# Nanobody mutations against an isochorismatase-like protein

The target is a bacterial isochorismatase-like domain-containing protein.

Target sequence: MNTPDYIYKILISPEETTLVIVDHQLAFTSCFERKDIERAQDAVVSLAKAAKSLNIPTIISMVETNVIKGDISLKLQKANGACRMLPRSGFNPWDDRAFVEAVQQANRPRLLIAGLSAETSVSLTALCALEEGLDTYVVKDVSLGQSPESYDMTFDRLTQAGAVPVSWRQILIEWRQGPVEGSLLRRFSRSRKAGNKTLARG

Starting nanobody, numbered sequentially along the chain: QVQLQESGGGLVQAGGSLRLSCAASGNIDSNYVAGWYRQAPGKEREFVAGIGRNWEIYADSVKGRFTISRDNAKNTVYLQMNSLKPEDTAVYYCAAVDVMTLQDYWGQGTQVTVSS

Computed backbone of the complex, before any changes:
């Protein structure tokens, strides 16, 4: 019997993932320094480009009020023209029918969230995704926060709830990982094939 | 609660200038995005200019002629309107949004009339 190729389940694969970008809008950049906004925008654009090339369903959720019109940067729109762009009226995308339907249509077990701000739309998207039963990841280094204290408390709460903070470069590296030949892998918590009896541990 | 009050509107000849002021009751700090909208008779309200902590943005129709600014110590947002044209005639509204609550605030509007 052939040993099939192996994919480490701990790594975040493109095939299991939906990318959600929240509130990457000029209105929500007021509290941040220009260099931080530019860095976060470049990173989010890089994620969106990679998601397009890897056929990762991408949802761009944005706020619209009577003052804020649901605009996004042209760079982001050009980076992934196949994305779903979904305006909403409050901070929690899960209160928006179109958002819920888009996540259901993507039908992926993992949700990767990036956006603005950590304490508001990012946190609500992530916490409610966990309650909806999704494996939830937050791209911490592009999800800007209002203050160091509230940012740290936000990510402490997200982590305690079961969301996994990740970096955008870490995600791009993991997305490029392919399967490994099964016969090359040995699990250190098991007997080697030539040694001890097989243990039933993953 | 934030309340917004515009002032500085009036009648002006084409090519002239006006400065609109928007005084806020309450603190408008870096958590607020502020701006100006205008509504001509029979038209929808349209964006004119917006200001955040480290950015200003303008509608294409007013770029180079209008300047938005803010004075946080006076809790006031300004719109300097130069080289005014008859098509700038409208009611100008000050608006703000608290980006932490998504609460919109609107002023009552001030009339600007540009005669030819």
């Amino acid at each position: 019997m052939n040993t099939p190729d192996y994919i480490y389940k701990i790594l975040i694969s493109p095939e299991e993932t939906t990318l959600v970008i929240v509130d990457h809008q000029l209105a929500f950049t007021s509290c941040f320094e220009r260099k931080d906004i530019e860095r976060a925008q470049d990173a989010v654009v890089s994620l969106a480009k990679a998601a397009k090339s890897l056929n990762i369903p991408t949802i761009i959720s944005m706020v619209e009020t009577n003052v804020i019109k649901g605009d996004i940067s042209l760079k982001l729109q050009k980076a992934n023209g196949a994305c779903r762009m979904l305006p909403r009226s409050g901070f929690n995308p899960w209160d928006d029918r179109a958002f819920v339907e888009a996540v259901q249509q993507a039908n992926r077990p993992r949700l990767l969230i990036a956006g603005l701000s950590a304490e508001t739309s990012v946190s609500l998207t992530a916490l409610c995704a966990l309650e909806e039963g999704l494996d939830t990841y937050v791209v911490k280094d592009v999800s800007l926060g209002q203050s160091p204290e509230s940012y740290d408390m936000t990510f402490d709460r997200l982590t305690q709830a079961g969301a996994v903070p990740v970096s955008w470069r870490q995600i791009l590296i993991e997305w490029r990982q392919g399967p490994v030949e099964g016969s090359l892998l040995r699990r250190f918590s098991r007997s080697r094939k030539a040694g001890n009896k097989t243990l039933a541990r993953g | 609660q934030v309340q917004l009050q515009e002032s500085g509107g009036g009648l002006v000849q084409a090519g002239g200038s006006l400065r609109l002021s928007c005084a806020a009751s309450g603190n408008i700090d870096s958590n607020y995005v502020a701006g100006w909208y205008r509504q001509a008779p029979g038209k929808e309200r349209e964006f004119v200019a917006g200001i955040g902590r480290n950015w200003e943005i303008y509608a294409d129709s007013v770029k180079g002629r209008f300047t938005i600014s803010r004075d946080n110590a006076k809790n006031t947002v300004y719109l300097q309107m130069n080289s005014l044209k008859p098509e700038d005639t409208a009611v100008y509204y000050c608006a703000a949004v608290d980006v932490m609550t998504l609460q919109d605030y609107w002023g009552q509007g001030t009339q600007v009339t540009v005669s030819s």

All structures and binding effects here are model predictions, and experiments might show something different.

## The CDR loops and target residues 26–34 and 65–68

Step 1 applies N31->I + V97->I + D104->S to the starting design, the initial reference, and predicted binding is weaker. In the reference, binder N31 (CDR1) rests on target C31. In CDR3, V97 meets target V67 and I68, and D104 hydrogen-bonds to target T65 and the backbone of N66 and V67. The variant cannot be placed reliably. Serine may be too short to replace the aspartate, but no mutation is isolated.

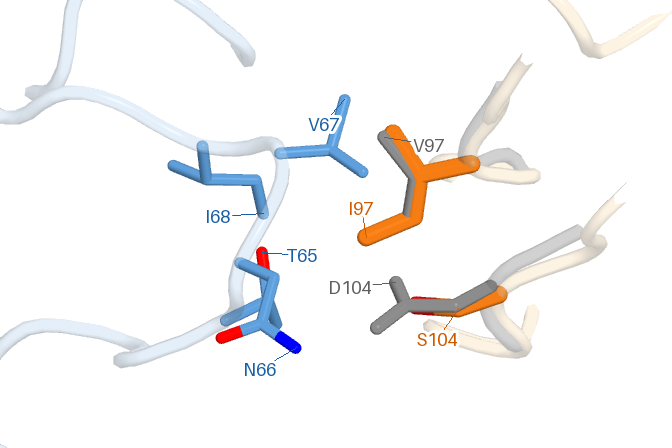
V97->I and D104->S beside target T65, N66, V67 and I68, with old side chains gray, new ones orange and target residues blue. In every panel, a dashed line is a polar contact in that particular model; a bond that most other predictions lack is treated as absent in the text.

In step 2, G52->L + A96->R is computed to be strongly unfavorable. Binder G52 (CDR2) only grazes target S30, as binder A96 (CDR3) does target V67. The variant has no dependable pose, and either larger side chain could be short of room.

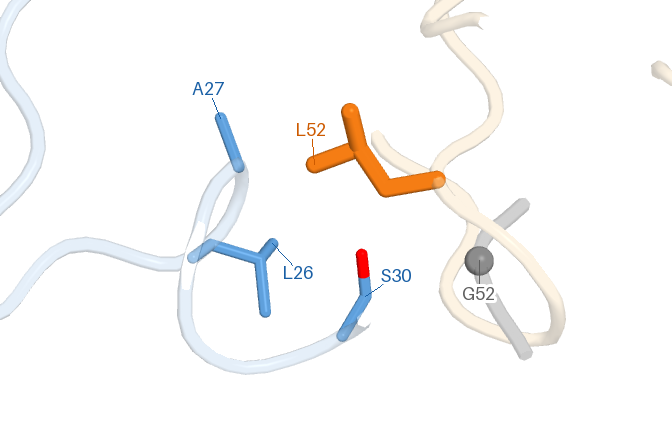
G52->L near target L26, A27 and S30.

With V33->T + R53->K + M100->S in step 3, computed binding goes down. Binder T33 (CDR1) trades valine's nonpolar contact with target A27 for a hydrogen bond to its backbone. Binder K53 (CDR2) stays on target S30, adding a backbone hydrogen bond, but lacks arginine's salt bridge to target E33. Binder S100 (CDR3) gives up methionine's contact with target Q146. The cost cannot be assigned among them.

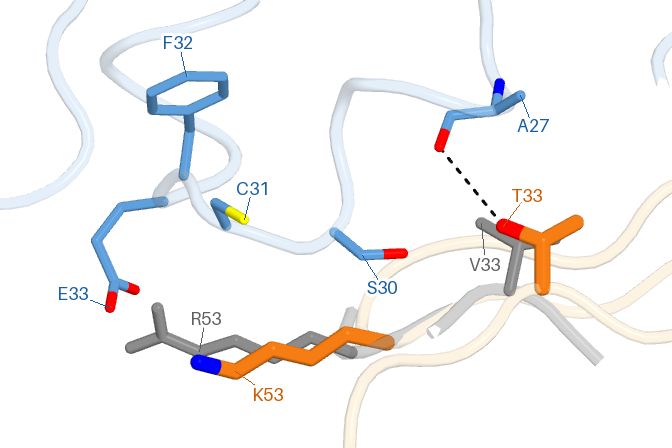
R53->K and V33->T with target A27, S30, C31, F32 and E33.

Step 4, S30->T + G52->F, gives much lower predicted affinity. Binder S30 (CDR1) and G52 both lie only lightly against the target around its own S30, and the variant's position is uncertain. A phenyl ring replacing glycine is a more plausible obstacle than threonine's extra methyl group.

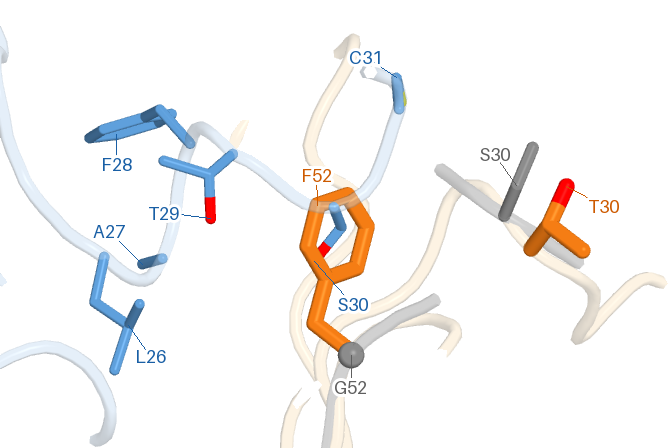
G52->F and S30->T, with the variant laid onto the earlier design's pose, beside target residues L26 to C31.

R53->H alone, in step 5, leaves predicted binding essentially unchanged. Binder H53 keeps the contact with target S30 and makes a backbone hydrogen bond to it, while the salt bridge to target E33 disappears. That charge pair appears dispensable, at least with histidine here.

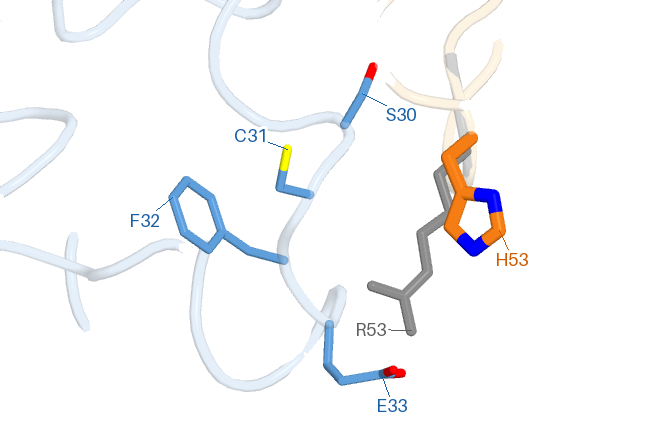
R53->H with target S30, C31, F32 and E33.

The G52->M variant of step 6 is expected to be a far weaker binder. The slight contact of binder G52 with target S30 gives way to no reliable pose at all. This single mutation suggests that even a flexible chain is too large here, or that CDR2 needs glycine's backbone freedom. Either reading also fits leucine and phenylalanine.

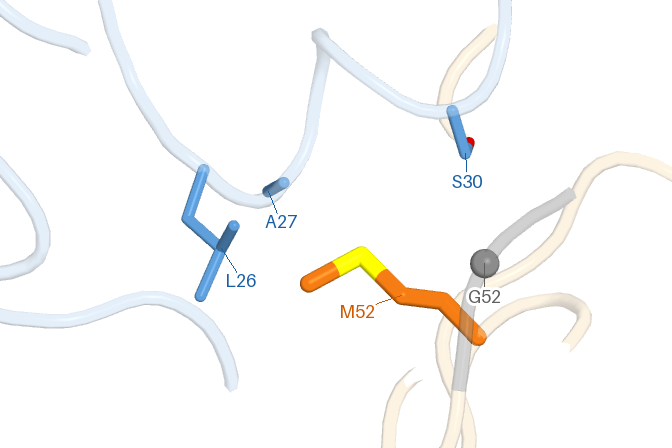
G52->M near target L26, A27 and S30.

## CDR3 around target F28 and CDR2 along T29–R34

In step 7, S30->N + V99->L is computed to be favorable, and the variant becomes the reference. Binder N30 remains as peripheral as the serine. In CDR3, V99 reaches only target F28, whereas L99 also reaches target A27 and C31. Fuller coverage of this nonpolar patch is the likely explanation, although leucine is not tested alone.

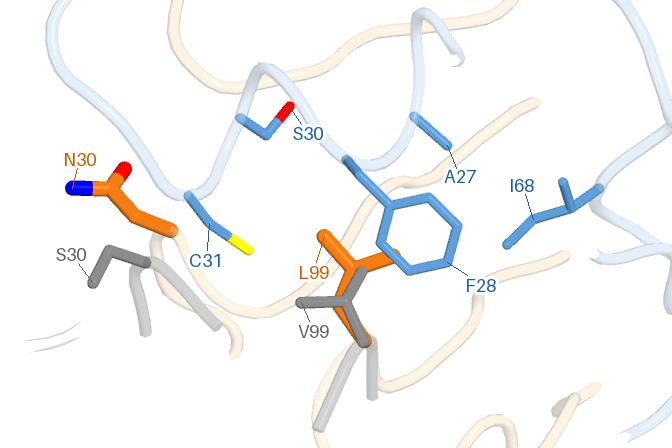
V99->L and S30->N with target A27, F28, S30, C31 and I68.

Computed binding goes down sharply with V33->G + L102->M in step 8. In the reference, binder V33 leans on target A27, and binder L102 (CDR3) sits among target F28, V63, G90 and F91. The variant has no trustworthy pose. Glycine removes a nonpolar side chain and methionine lacks leucine's branched shape, so either could matter.

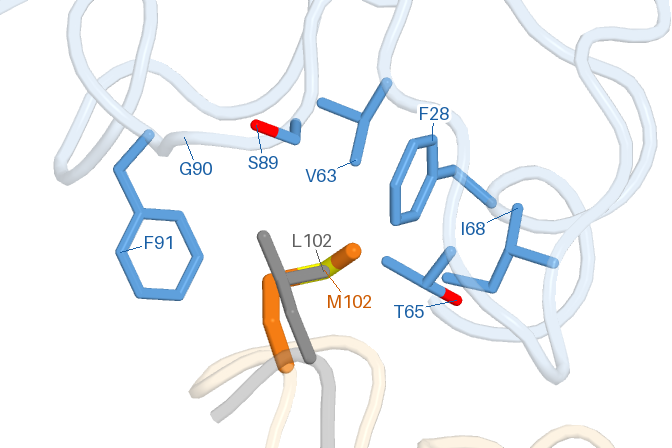
L102->M among target F28, V63, T65, I68, S89, G90 and F91.

Step 9 introduces R53->F + A96->Q, and predicted affinity is much lower. Binder F53 still lies on target S30 but loses the backbone hydrogen bond to it and the salt bridge to target E33. Binder Q96 hardly meets target V67, much like alanine. Binder N54 gains contact with target S30 but loses its hydrogen bond to target R34, while binder W55 and L99 lose their links to target T29 and C31, respectively. The spread of losses suggests a shifted interface.

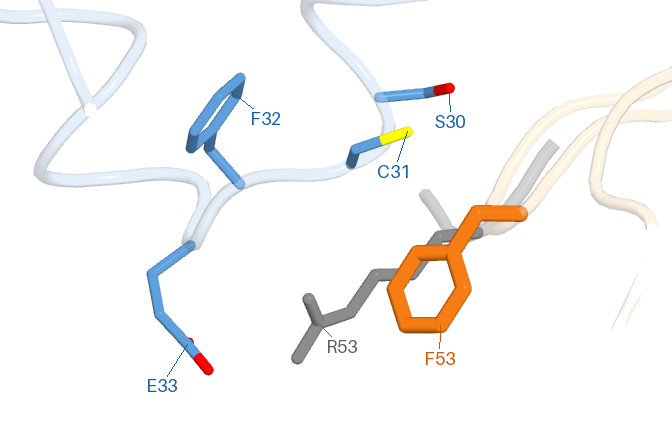
R53->F with target S30, C31, F32 and E33.

For N54->I in CDR2, step 10, predicted affinity is about the same, and the reference is retained. Isoleucine gives up asparagine's hydrogen bond to the target F32 backbone, keeps the main-chain bond to target R34, and lies against target T29 and R34. Binder R53 adds a bond to the target S30 backbone. These gains appear to offset the loss.

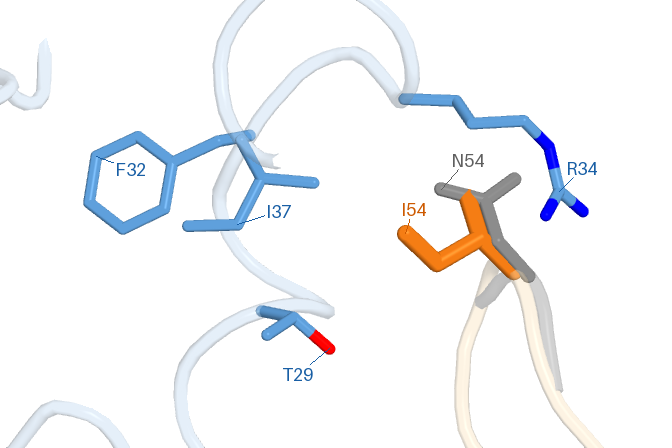
N54->I with target T29, F32, R34 and I37.

R53->H + I57->L + D104->G, in step 11, is computed to be highly unfavorable. Binder H53 retains only its packing against target S30, and binder L57 (CDR2) meets target L26 as isoleucine does. Binder G104 loses the hydrogen bonds to target T65, N66 and V67, while binder L99 and M100 leave target C31 and Q146, respectively. Since histidine alone is neutral in step 5 and leucine preserves its contact, the missing aspartate is the main suspect. Its carboxylate is well suited to accepting bonds from a loop's backbone amides.

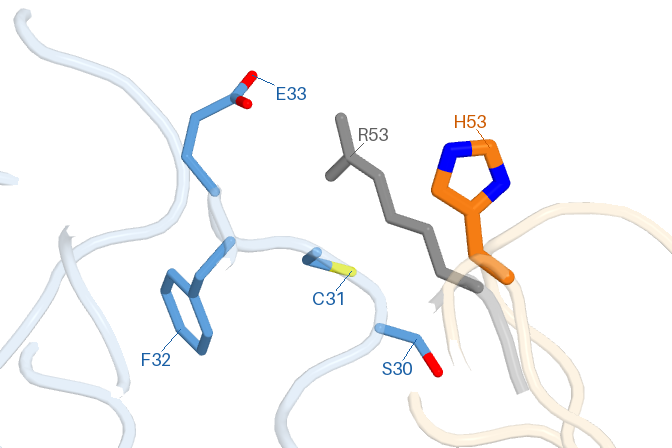
R53->H beside target S30, C31, F32 and E33.

In step 12, L102->R makes predicted binding far weaker. Binder L102 occupies the largely nonpolar site formed by target F28, V63, G90 and F91, and with arginine no convincing complex emerges. A long, charged side chain is probably costly to bury there.

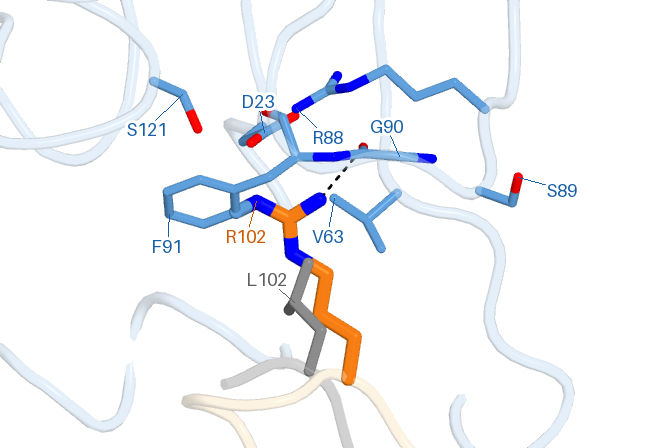
L102->R with target D23, V63, R88, S89, G90, F91 and S121.

## Target L26–R34 and the V63–D71 segment

The W55->Y variant of step 13 is expected to be a stronger binder and becomes the reference. Binder W55 (CDR2) lies on target L26 and hydrogen-bonds to its backbone and to target T29 and S30. Tyrosine drops those bonds and rests against target L26 and A27, while binder N54 gains a bond to the target T29 backbone. The smaller ring may let the loop settle better, though the contacts alone do not clearly explain the gain.

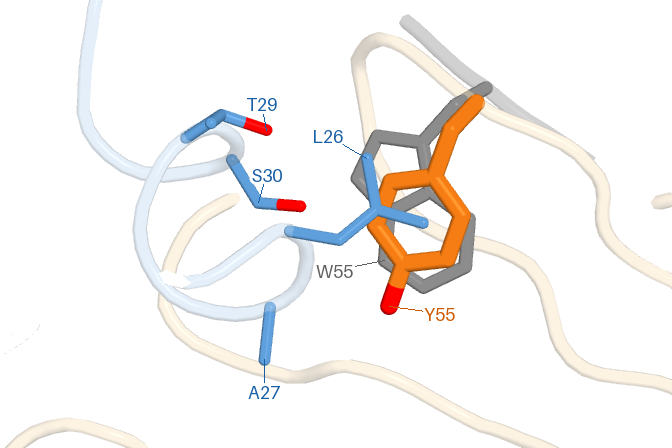
W55->Y with target L26, A27, T29 and S30.

With L99->Y in step 14, computed binding goes down steeply. Binder L99 spans target A27, F28 and C31, but tyrosine keeps only F28. Binder Y55 picks up target T29, yet binder R53 and N54 lose hydrogen bonds to target S30 and T29, respectively. The rigid ring seems to fit poorly and to disturb CDR2 as well.

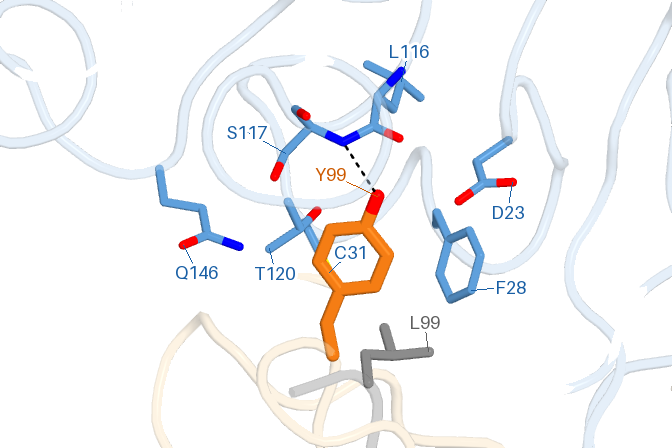
L99->Y with target D23, F28, C31, L116, S117, T120 and Q146.

Step 15, N30->I + R53->L + L99->S, yields much weaker predicted binding. Binder I30 has no lasting contact with the target. Binder L53 meets target C31 in place of arginine's polar links to target S30, F32 and E33. Binder S99 abandons leucine's patch and merely brushes target F91. Binder N54 also loses its hold on target T29 and R34, although Y55 gains target S30. The losses in CDR2 and CDR3 could both contribute.

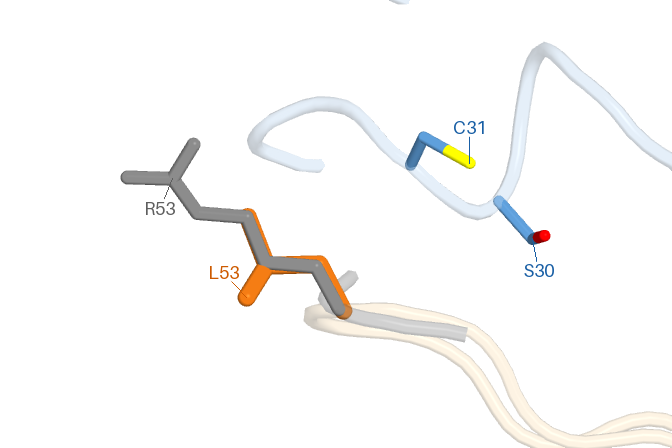
R53->L beside target S30 and C31, with the old binder laid onto the new pose.

In step 16, N54->Y + I57->K + V97->A gives higher predicted affinity, and the reference takes on all three mutations. Binder Y54 lies across target T29, F32 and R34 and hydrogen-bonds to the backbone of the latter two, though asparagine's bond to T29 is lost. Binder K57 leaves target L26 for a salt bridge with target D71, and binder A97 keeps valine's contacts with target V67 and I68. In the framework, Y37 moves from target V67 to hydrogen-bond with target K69 and the N66 backbone, and F47 meets target K69. The wider aromatic contact, new charge pair and framework contacts may all help.

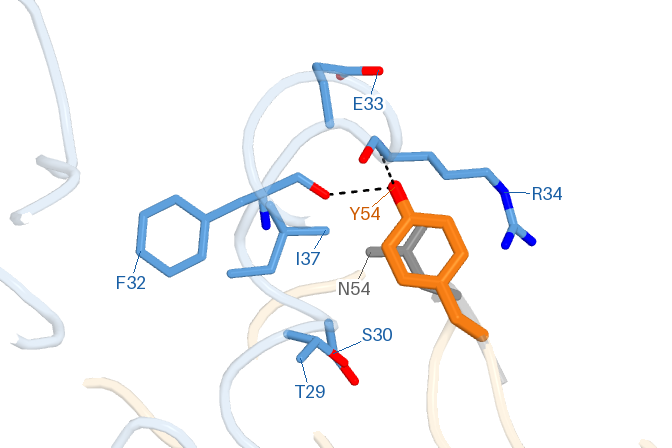
N54->Y with target T29, S30, F32, E33, R34 and I37.

M100->R + L102->S, in step 17, is computed to be very unfavorable. Binder R100 only skims target Q146, which methionine contacts firmly. Binder S102 is barely in reach of the site that leucine fills among target F28, V63, I68, G90 and F91. Binder Y37 returns to target V67, and both it and binder F47 lose target K69. New CDR2 contacts with target S30 and C31 do not compensate. An underfilled site is a likely cause, though the two mutations are not separated.

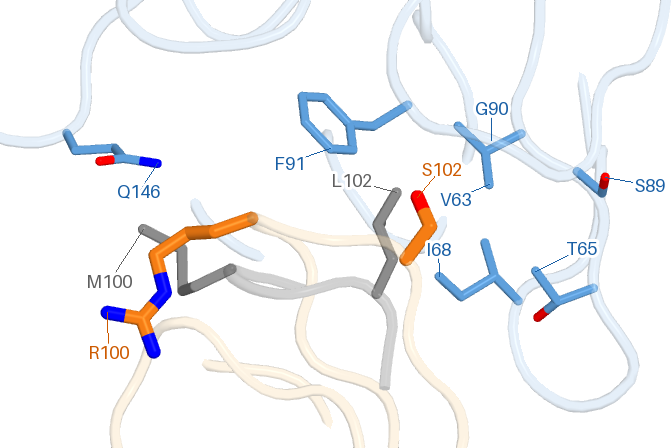
L102->S and M100->R with target V63, T65, I68, S89, G90, F91 and Q146.

## The whole interface

The best design comes from step 16 and carries S30->N + N54->Y + W55->Y + I57->K + V97->A + V99->L. Its predicted binding is much stronger than that of the starting nanobody, and its interface is modelled with confidence.

Final sequence: QVQLQESGGGLVQAGGSLRLSCAASGNIDNNYVAGWYRQAPGKEREFVAGIGRYYEKYADSVKGRFTISRDNAKNTVYLQMNSLKPEDTAVYYCAAADLMTLQDYWGQGTQVTVSS

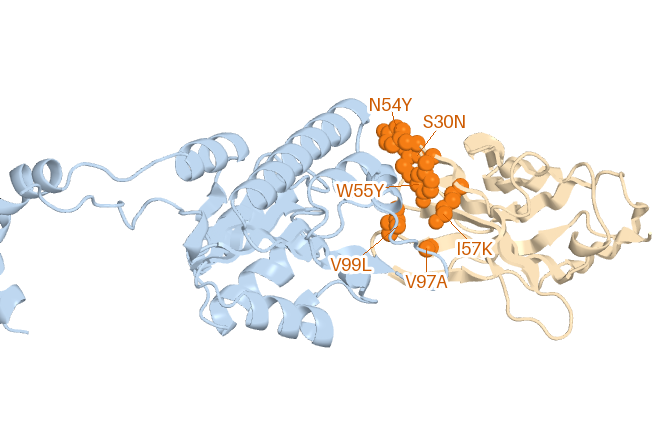
The final complex, with the target pale blue, the binder pale orange and side chains that differ from the start as orange spheres.

The predictions favor branched, nonpolar side chains in CDR3 against the surface around target F28. Leucine suits binder position 102, among target F28, V63, I68, G90 and F91, and position 99, over target A27, F28, C31 and I68. Arginine at 102 and tyrosine at 99 each sharply lower predicted affinity, and variants with serine at either position or methionine at 102 also fare badly. The predictions further support keeping binder D104 for its hydrogen bonds to target T65–V67, V33 against target A27 and M100 against target Q146, although these are changed only in combination.

In CDR2, the predictions favor glycine at 52, with bulky replacements to be avoided, and tyrosine over tryptophan at 55, against target L26 and A27. Position 53 accepts arginine or histidine beside target S30, so the salt bridge to target E33 appears optional. Tyrosine at 54 along target T29–R34, lysine at 57 opposite target D71 and alanine at 97 beside target V67 and I68 are favored as a set.